Scientist: The target is coenzyme PQQ synthesis protein D (PqqD) from Amycolatopsis cihanbeyliensis: MTFHEHVTMTETDYGVVLLDLRSGQYFQLNPTAATVVRILRDGGDVAGAVDAVVGAFDVDRQRAEQDVTALLSDLRDSGVLAP

The starting nanobody, numbered sequentially along its chain, is: QVQLQESGGGLVQAGGSLRLSCAASGSDFIVKETGWYRQAPGKQRELLASITSDGSINYADSVKDRFTISRDNAKNTVYLQINSLKPEDTAVYYCNSEGESPYYVGVVYWGQGTQVTVSS

In silico complex, binder last:
Amino acid sequence: MTFHEHVTMTETDYGVVLLDLRSGQYFQLNPTAATVVRILRDGGDVAGAVDAVVGAFDVDRQRAEQDVTALLSDLRDSGVLAP
Amino acid sequence: QVQLQESGGGLVQAGGSLRLSCAASGSDFIVKETGWYRQAPGKQRELLASITSDGSINYADSVKDRFTISRDNAKNTVYLQINSLKPEDTAVYYCNSEGESPYYVGVVYWGQGTQVTVSS
């Protein structure tokens, strides 16, 4: 999975920000979402993102899978993730 | 997962009125502010009115005497009443909502727009 070419990712003091340069849509990510997005930026997949969330936040895997899936669905529907 | 749907646009004669609706659907989104905008051909999108979750309201000076924003929390819908319409009000009208979700500490969603056409 990859970001669409018109999306930028910026690390800030307040966390990770995604900006869609075509639409101007703006996403200020929380720590869990930032972890997922960093995995995808580095070429990871959904399973890798779920592993990272489970490891970093001590949450059960079923909840992490639900949360990652919901986030990725929203990012895809918003045009952040390329098909 | 959040979707905003504008409705209530159409063709209306000058002097008429329309009530535009911005209905929000989707789970886990906590709205902090909803705004109404318009964009006429060849112009930049302009803010007309906004309403916060605590009820604070702002209007652009150009429309403050003719437009009224309101909210129905039971229907997850924000309205824009647009009165005394003039041909120069012809535009696509958009809503947006800013808020929080389980993954975003800040995010803005936009609707697809509804056309308002005011004839002489």
């Amino acid at each position: 999975m990859t970001f669409h070419e018109h999306v930028t990712m910026t690390e800030t003091d307040y966390g990770v920000v995604l900006l869609d340069l075509r639409s101007g849509q703006y996403f200020q990510l929380n720590p869990t979402a930032a972890t997922v997005v960093r995995i995808l930026r580095d070429g990871g997949d959904v399973a890798g993102a779920v592993d990272a969330v489970v490891g970093a936040f001590d949450v059960d895997r079923q909840r992490a899978e639900q949360d990652v899936t919901a986030l990725l669905s929203d990012l895809r529907d918003s045009g952040v993730l390329a098909p | 997962q959040v979707q905003l749907q504008e409705s209530g646009g159409g063709l209306v004669q000058a002097g008429g009125s329309l009530r535009l609706s911005c209905a929000a659907s989707g789970s886990d989104f906590i709205v902090k502010e909803t705004g109404w905008y318009r964009q006429a051909p060849g112009k930049q999108r302009e803010l007309l009115a906004s309403i916060t979750s605590d009820g604070s309201i702002n209007y652009a000076d150009s429309v403050k005497d003719r437009f009224t924003i309101s909210r129905d929390n039971a229907k997850n819908t924000v309205y824009l009443q647009i009165n005394s319409l003039k041909p120069e009000d012809t535009a696509v009208y958009y809503c947006n909502s800013e808020g929080e979700s389980p993954y975003y500490v800040g995010v803005v969603y936009w609707g697809q727009g509804t056309q308002v056409t005011v004839s002489s």

Colleague: All structures and binding effects here are computed estimates, untested by experiment.

Scientist: The first candidate swaps the binder's CDR3 residue Val105 to Asp. The valine pairs backbones with target Gln28 and lies against Gln28 and Asn30. What happens?

Colleague: It is a better predicted binder and becomes the template, the design that further swaps build on. Asp105 keeps those contacts and may suit such polar neighbors better. Binder residue 108 trades a hydrogen bond to target Gln25 for backbone pairing with target Tyr26, while binder Trp110 now meets Gln25.

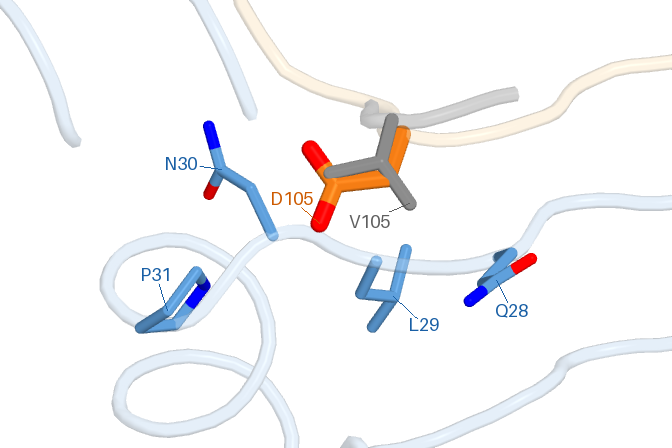
Val105 to Asp near target Gln28 and Asn30, with the old side chain gray, the new one orange and target residues blue. Here and below, any dashes link polar atoms that lie close in one sampled model; the discussion ignores those that don't recur across predictions.

Scientist: What about Pro102 to Lys, Tyr103 to Asp, Asp105 to Leu and Tyr109 to Phe, all in CDR3? On the target, Pro102 and Tyr103 hydrogen-bond through their backbones to Asn30, Tyr103 covers helix residues Ala70, Leu71 and Asp74, Asp105 meets Gln28 and Asn30, and Tyr109 grazes Gln25, Phe27, Asp74 and Ser78.

Colleague: That is a far poorer predicted binder, with no reliable placement on the target. Putting a charge against the helix's nonpolar patch may hurt, but no swap is isolated.

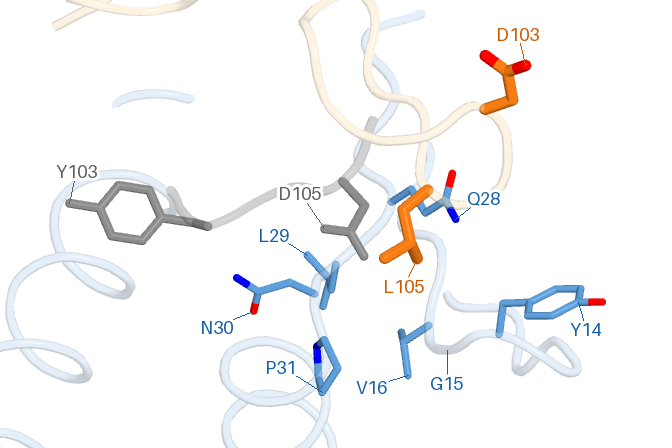
Asp105 to Leu and Tyr103 to Asp, overlaid on the template's pose near target Gln28, Leu29 and Asn30.

Scientist: Take Gly106 to His. This CDR3 glycine only pairs backbones with target Gln28.

Colleague: We get a far better predicted binder, and the new template. His106 keeps the pairing and lays its ring against target Tyr26 and Gln28. It probably covers surface that glycine leaves bare, which seems to outweigh lost contacts between binder Asp105 and target Gln28, and binder Trp110 and target Gln25.

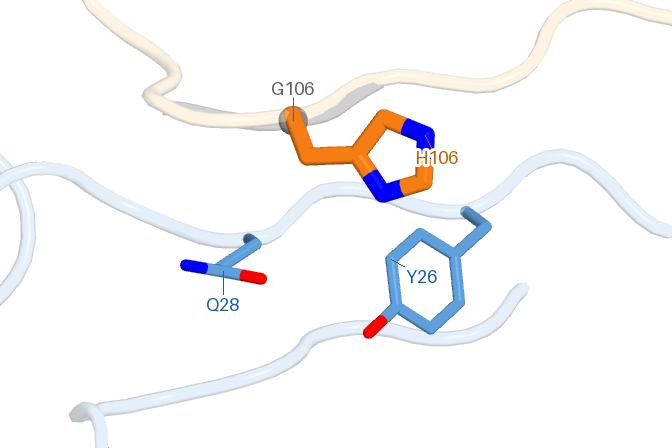
Gly106 to His beside target Tyr26 and Gln28.

Scientist: And Pro102 to Arg, where the proline's backbone bonds to target Asn30?

Colleague: It is a comparable predicted binder, so the template stays. The bond survives, as it needs no particular side chain, and the arginine finds no additional partner.

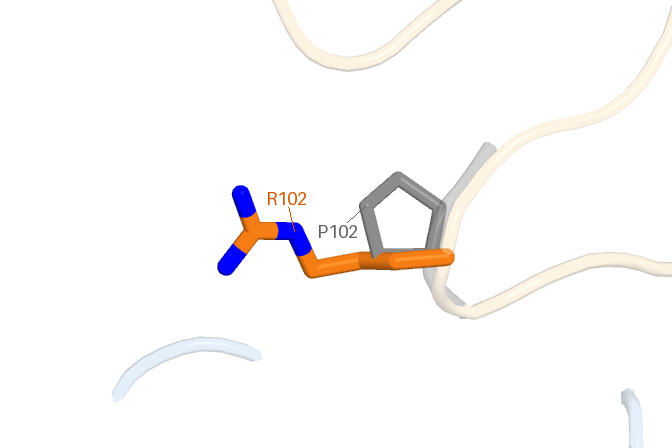
Pro102 to Arg, with no target residue near enough to draw.

Scientist: How about Asp54 to Gly in CDR2? The aspartate has no consistent contact with the target.

Colleague: Predicted binding is essentially unchanged, and Asp54 stays. Glycine makes no lasting contact either, so this position likely contributes little.

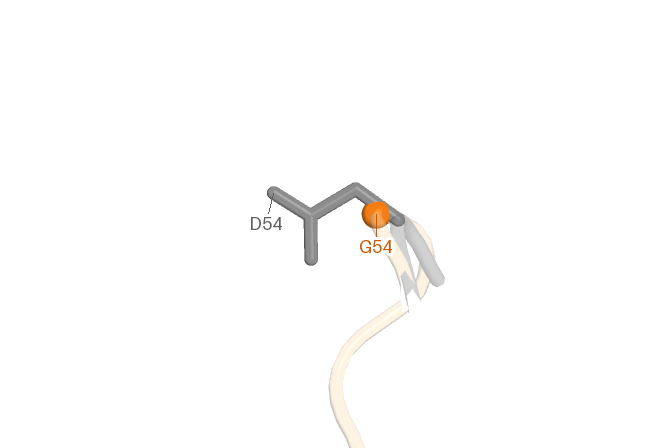
Asp54 to Gly, with no target residue close enough to show.

Scientist: Suppose we combine Pro102 to Arg, Tyr104 to Phe, Val108 to Ile and Tyr109 to Phe. On the target, Pro102 bonds to Asn30, while Tyr104 nestles among Phe27, Leu29 and Leu75 and hydrogen-bonds to Asp74. Val108 pairs with and rests on Tyr26, and Tyr109 brushes Gln25 and Phe27.

Colleague: The combination is a poorer predicted binder. Phe104 adds target Leu71 and Phe109 sits closer against its neighbors, but target Asp74 loses its hydrogen bonds to binder residues 104 and Gln1, along with its contact with binder Tyr103. Those losses could explain the drop, though the swaps cannot be separated here.

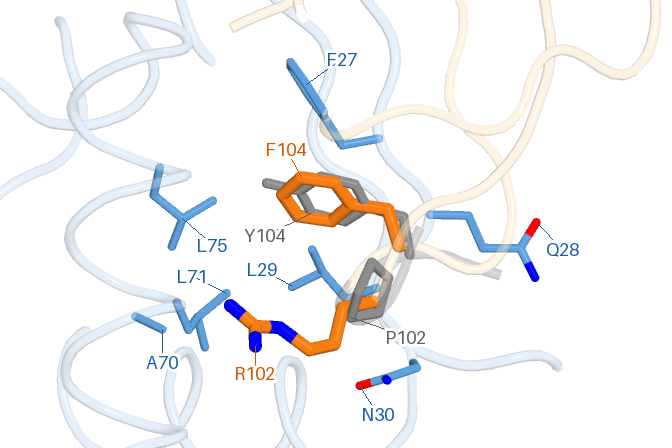
Tyr104 to Phe and Pro102 to Arg, with target Phe27, Leu29, Asn30, Leu71 and Leu75.

Scientist: Consider Tyr103 to Pro, Asp105 to Leu, Val107 to Thr and Tyr109 to Thr. Tyr103 and Asp105 pair with target Asn30 and Gln28, Val107 leans on target Phe27, and Tyr109 skims the same strand.

Colleague: This candidate is a much poorer predicted binder, and its position on the target is uncertain. Proline has no backbone NH to donate, which could break the pairing with Asn30, although the other swaps may contribute.

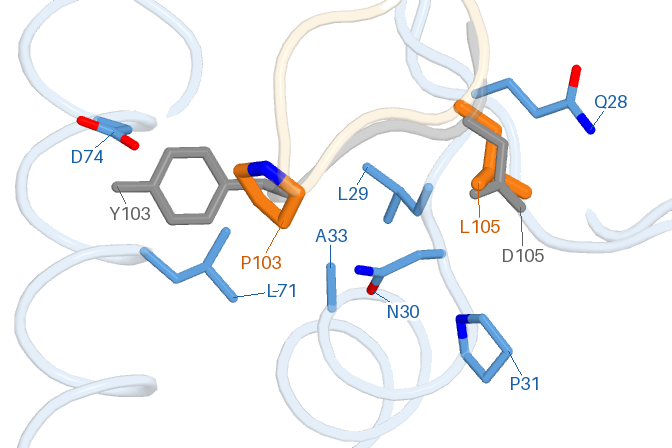
Tyr103 to Pro and Asp105 to Leu near target Gln28, Asn30, Leu71 and Asp74.

Scientist: What does Val108 to Ile do alone? The valine touches target Tyr26 through both backbone and side chain.

Colleague: It gives an equivalent predicted binder, leaving the template as it is. Isoleucine makes the same contacts. Both residues are branched, nonpolar and comfortable in strands, so the extra carbon seems to matter little.

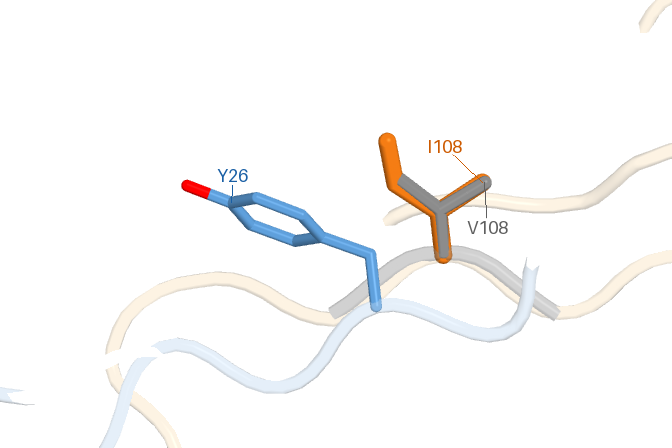
Val108 to Ile beside target Tyr26.

Scientist: Now Pro102 to Ile, Tyr103 to Asp, Asp105 to Tyr and His106 to Phe. The old residues supply backbone bonds to target Asn30 and Gln28, and their rings cover the target's helix and Tyr26.

Colleague: The result is a far poorer predicted binder without a dependable pose. Asp103 again replaces a ring with a charge, possibly repelled by target Asp67 and Asp74. That is only an inference, and we learn little about Phe106 itself.

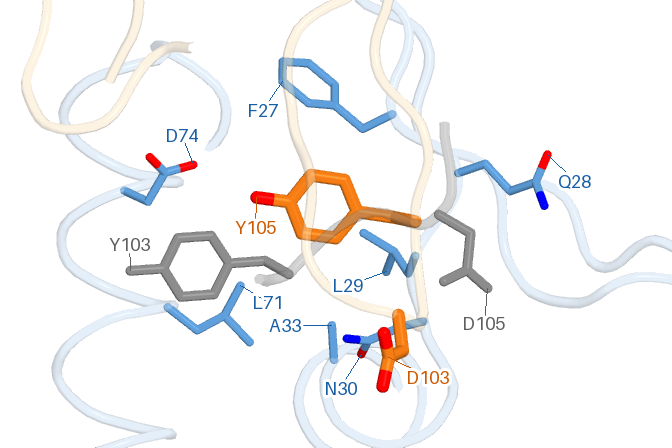
Asp105 to Tyr and Tyr103 to Asp, overlaid on the template's pose near target Gln28, Asn30, Leu71 and Asp74.

Scientist: What about just Tyr103 to Phe? The tyrosine pairs with target Asn30 and lies over Ala70, Leu71 and Asp74.

Colleague: As a predicted binder it is level with the template, which stays. Phenylalanine preserves all those contacts, suggesting that the hydroxyl is dispensable here.

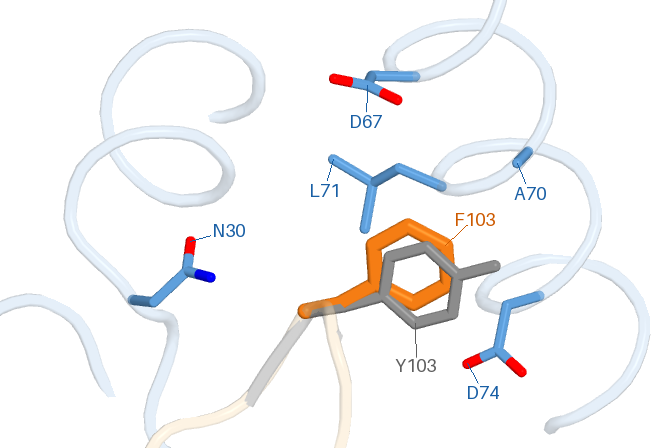
Tyr103 to Phe among target Asn30, Asp67, Ala70, Leu71 and Asp74.

Scientist: And Tyr109 to Leu, where the tyrosine only lightly touches target Gln25 and Phe27?

Colleague: That makes a poorer predicted binder, even though leucine sits more firmly against both. The contacts don't explain the loss. Tyrosine may help support the shape of CDR3.

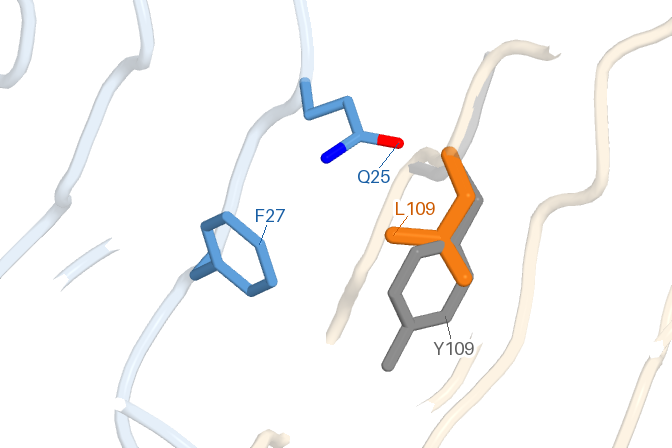
Tyr109 to Leu beside target Gln25 and Phe27.

Scientist: Another candidate has Tyr103 to Leu, Tyr104 to Glu, Val108 to Thr and Tyr109 to Ala. Tyr103 covers the target's helix, Tyr104 bonds to its Asp74 amid nonpolar residues, and Val108 and Tyr109 follow its strand.

Colleague: It is a far poorer predicted binder, with no trustworthy binding arrangement. Glu104 would bring negative charge into a greasy pocket beside an aspartate, a plausible cause, but the rings at 103 and 109 disappear too.

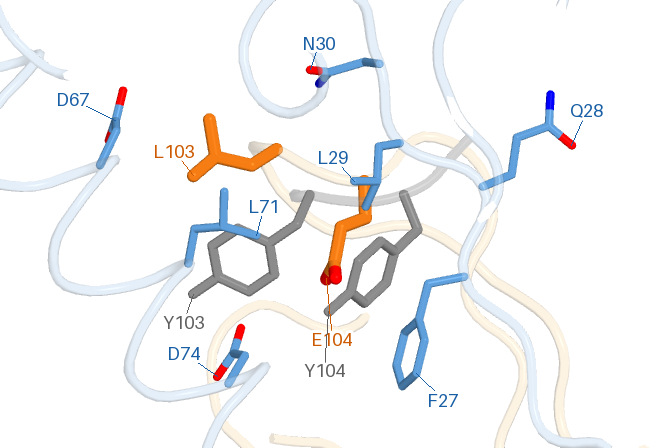
Tyr103 to Leu and Tyr104 to Glu near target Phe27, Leu29, Leu71 and Asp74.

Scientist: How does Tyr104 to Phe fare by itself? The tyrosine contacts target Phe27, Leu29 and Leu75 and hydrogen-bonds to Asp74.

Colleague: Phenylalanine gives a far poorer predicted binder. Its ring keeps the nonpolar contacts and adds target Leu71, but the hydrogen bond goes, and binder Tyr103 also loses touch with Asp74. The hydroxyl probably anchors the ring and satisfies that acidic group, so the same chemical change has very different effects at 103 and 104.

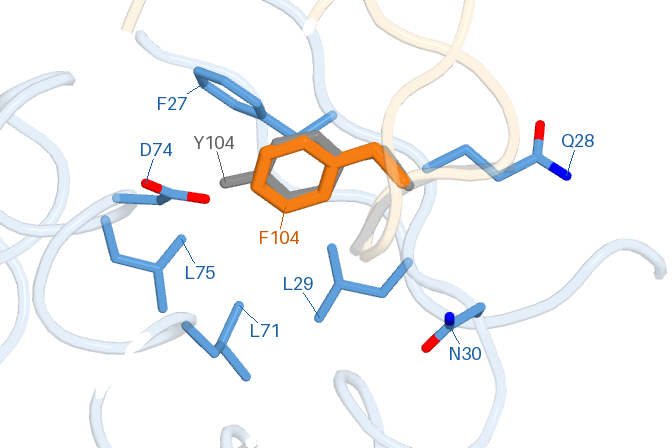
Tyr104 to Phe among target Phe27, Leu29, Leu71, Asp74 and Leu75.

Scientist: What about Tyr109 to Gly, removing the side chain that brushes target Gln25 and Phe27?

Colleague: We get a much poorer predicted binder. Glycine only grazes Gln25, and the binder's neighboring Trp110 loses its backbone bond to that residue. Added flexibility may loosen this end of CDR3, which fits a supporting role for tyrosine.

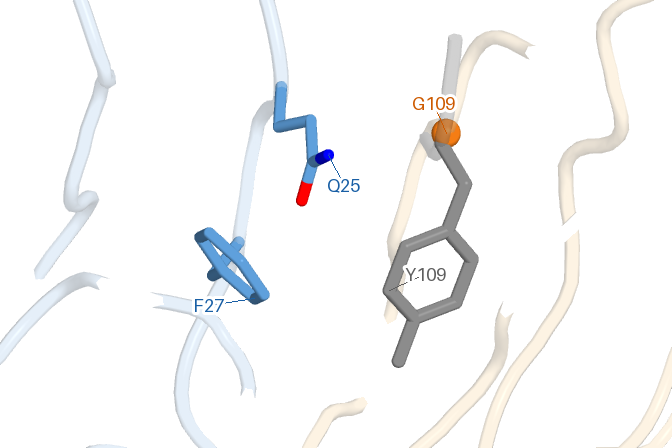
Tyr109 to Gly near target Gln25 and Phe27.

Scientist: Take Tyr103 to Phe, Tyr104 to Asp, Val108 to Glu and Tyr109 to Phe. On the target, the old residues respectively touch the helix, the pocket by Asp74, Tyr26, and Gln25 with Phe27.

Colleague: Together they make a far poorer predicted binder that cannot be placed with confidence. Phe103 is tolerated alone, so suspicion falls more on the new acids, particularly Asp104, which gives up both ring and hydroxyl beside target Asp74.

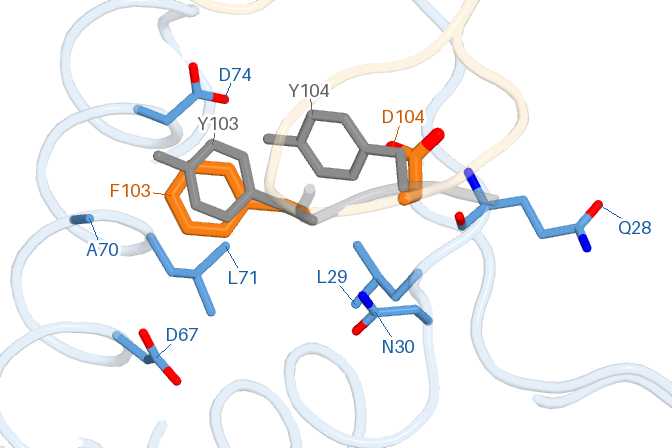
Tyr103 to Phe and Tyr104 to Asp, overlaid on the template's pose near target Leu29, Leu71 and Asp74.

Scientist: And Tyr103 to Leu, Tyr104 to Phe, Asp105 to Asn and Val107 to Trp? The tyrosines meet the target's helix, including Asp74, while Asp105 touches its Gln28 and Asn30, and Val107 its Phe27.

Colleague: This is a far poorer predicted binder. The backbone pairing persists, Leu103 reaches target Asp67, Ala70 and Leu71, and Trp107 rests against target Phe27. Phe104 touches target Asp74 but cannot hydrogen-bond to it. Since that swap alone is very costly, it could suffice to explain the result.

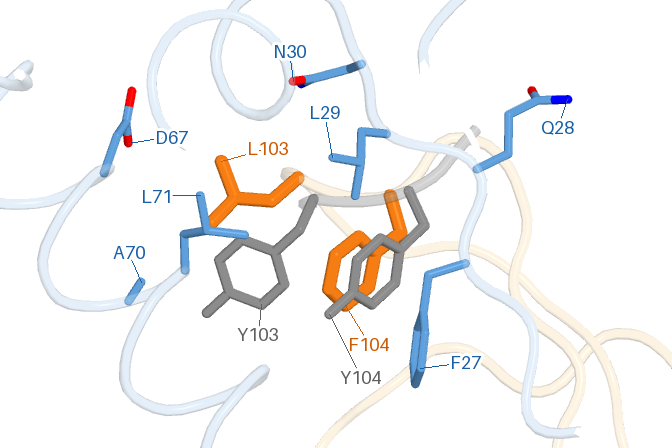
Tyr103 to Leu and Tyr104 to Phe with target Phe27, Leu29, Asp67, Ala70 and Leu71.

Scientist: What about Ser101 to Ala, Pro102 to Arg, Tyr103 to Phe and Val108 to Ile? Ser101 in CDR3 has no stable target contact. Pro102 and Tyr103 bond to target Asn30, Tyr103 also covers the helix, and Val108 lies along target Tyr26.

Colleague: The combination is a better predicted binder and becomes the template. Arg102 now forms a salt bridge with target Asp67, and Phe103 shifts its contact from target Asp74 to Asp67. Ile108 keeps the valine's contacts, while Ala101 makes no steady ones. The salt bridge may help, but Arg102, Phe103 and Ile108 are each neutral alone and Ala101 is never isolated, so no single swap earns the credit.

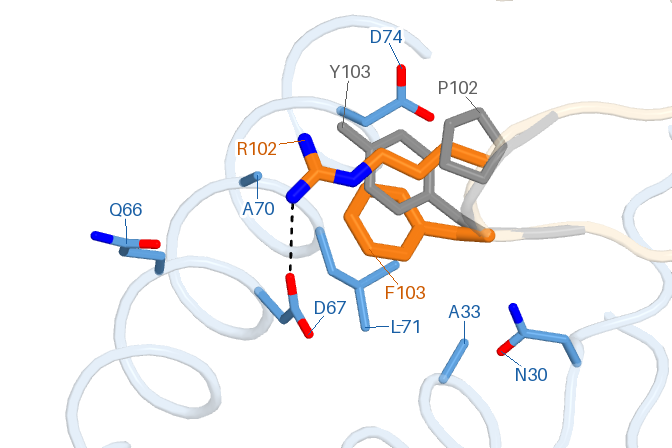
Tyr103 to Phe and Pro102 to Arg near target Asn30, Asp67, Ala70 and Leu71.

Scientist: Which design comes out best overall?

Colleague: That one, a far better predicted binder than the start, with a confidently modeled interface. It carries Ala101, Arg102, Phe103, Asp105, His106 and Ile108: QVQLQESGGGLVQAGGSLRLSCAASGSDFIVKETGWYRQAPGKQRELLASITSDGSINYADSVKDRFTISRDNAKNTVYLQINSLKPEDTAVYYCNSEGEARFYDHVIYWGQGTQVTVSS

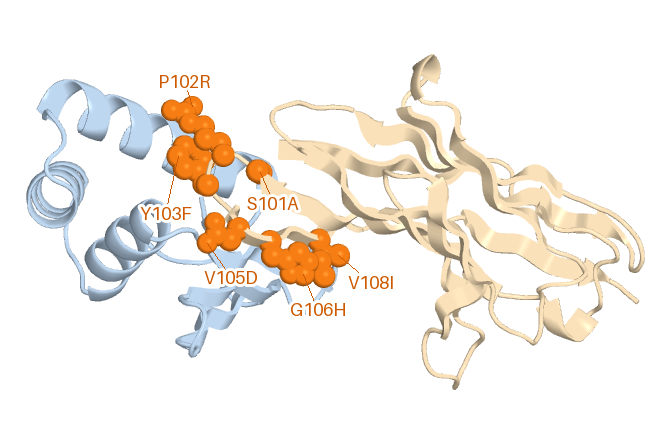
The whole final complex, with the target pale blue, the binder pale orange and side chains that differ from the start as orange spheres.

Scientist: So what does this target want from a binder?

Colleague: The predictions favor a CDR3 that pairs its backbone with target Tyr26, Gln28 and Asn30 while reaching the neighboring helix. They favor tyrosine at binder position 104, its ring among target Phe27, Leu29 and Leu75 and its hydroxyl on Asp74, and histidine at 106 against target Tyr26 and Gln28.

Around those, they favor an aromatic ring at 103, aspartate over valine at 105, valine or isoleucine at 108, and tyrosine at 109 despite its light contact. Val107 stays against target Phe27, and Arg102 can reach target Asp67, though its benefit appears only in combination.

They argue against removing the hydroxyl at 104, leaving glycine at 106, or shrinking 109 to leucine or glycine. Acids at 103 or 104 and proline at 103 also look unfavorable, although that evidence comes only from combined swaps.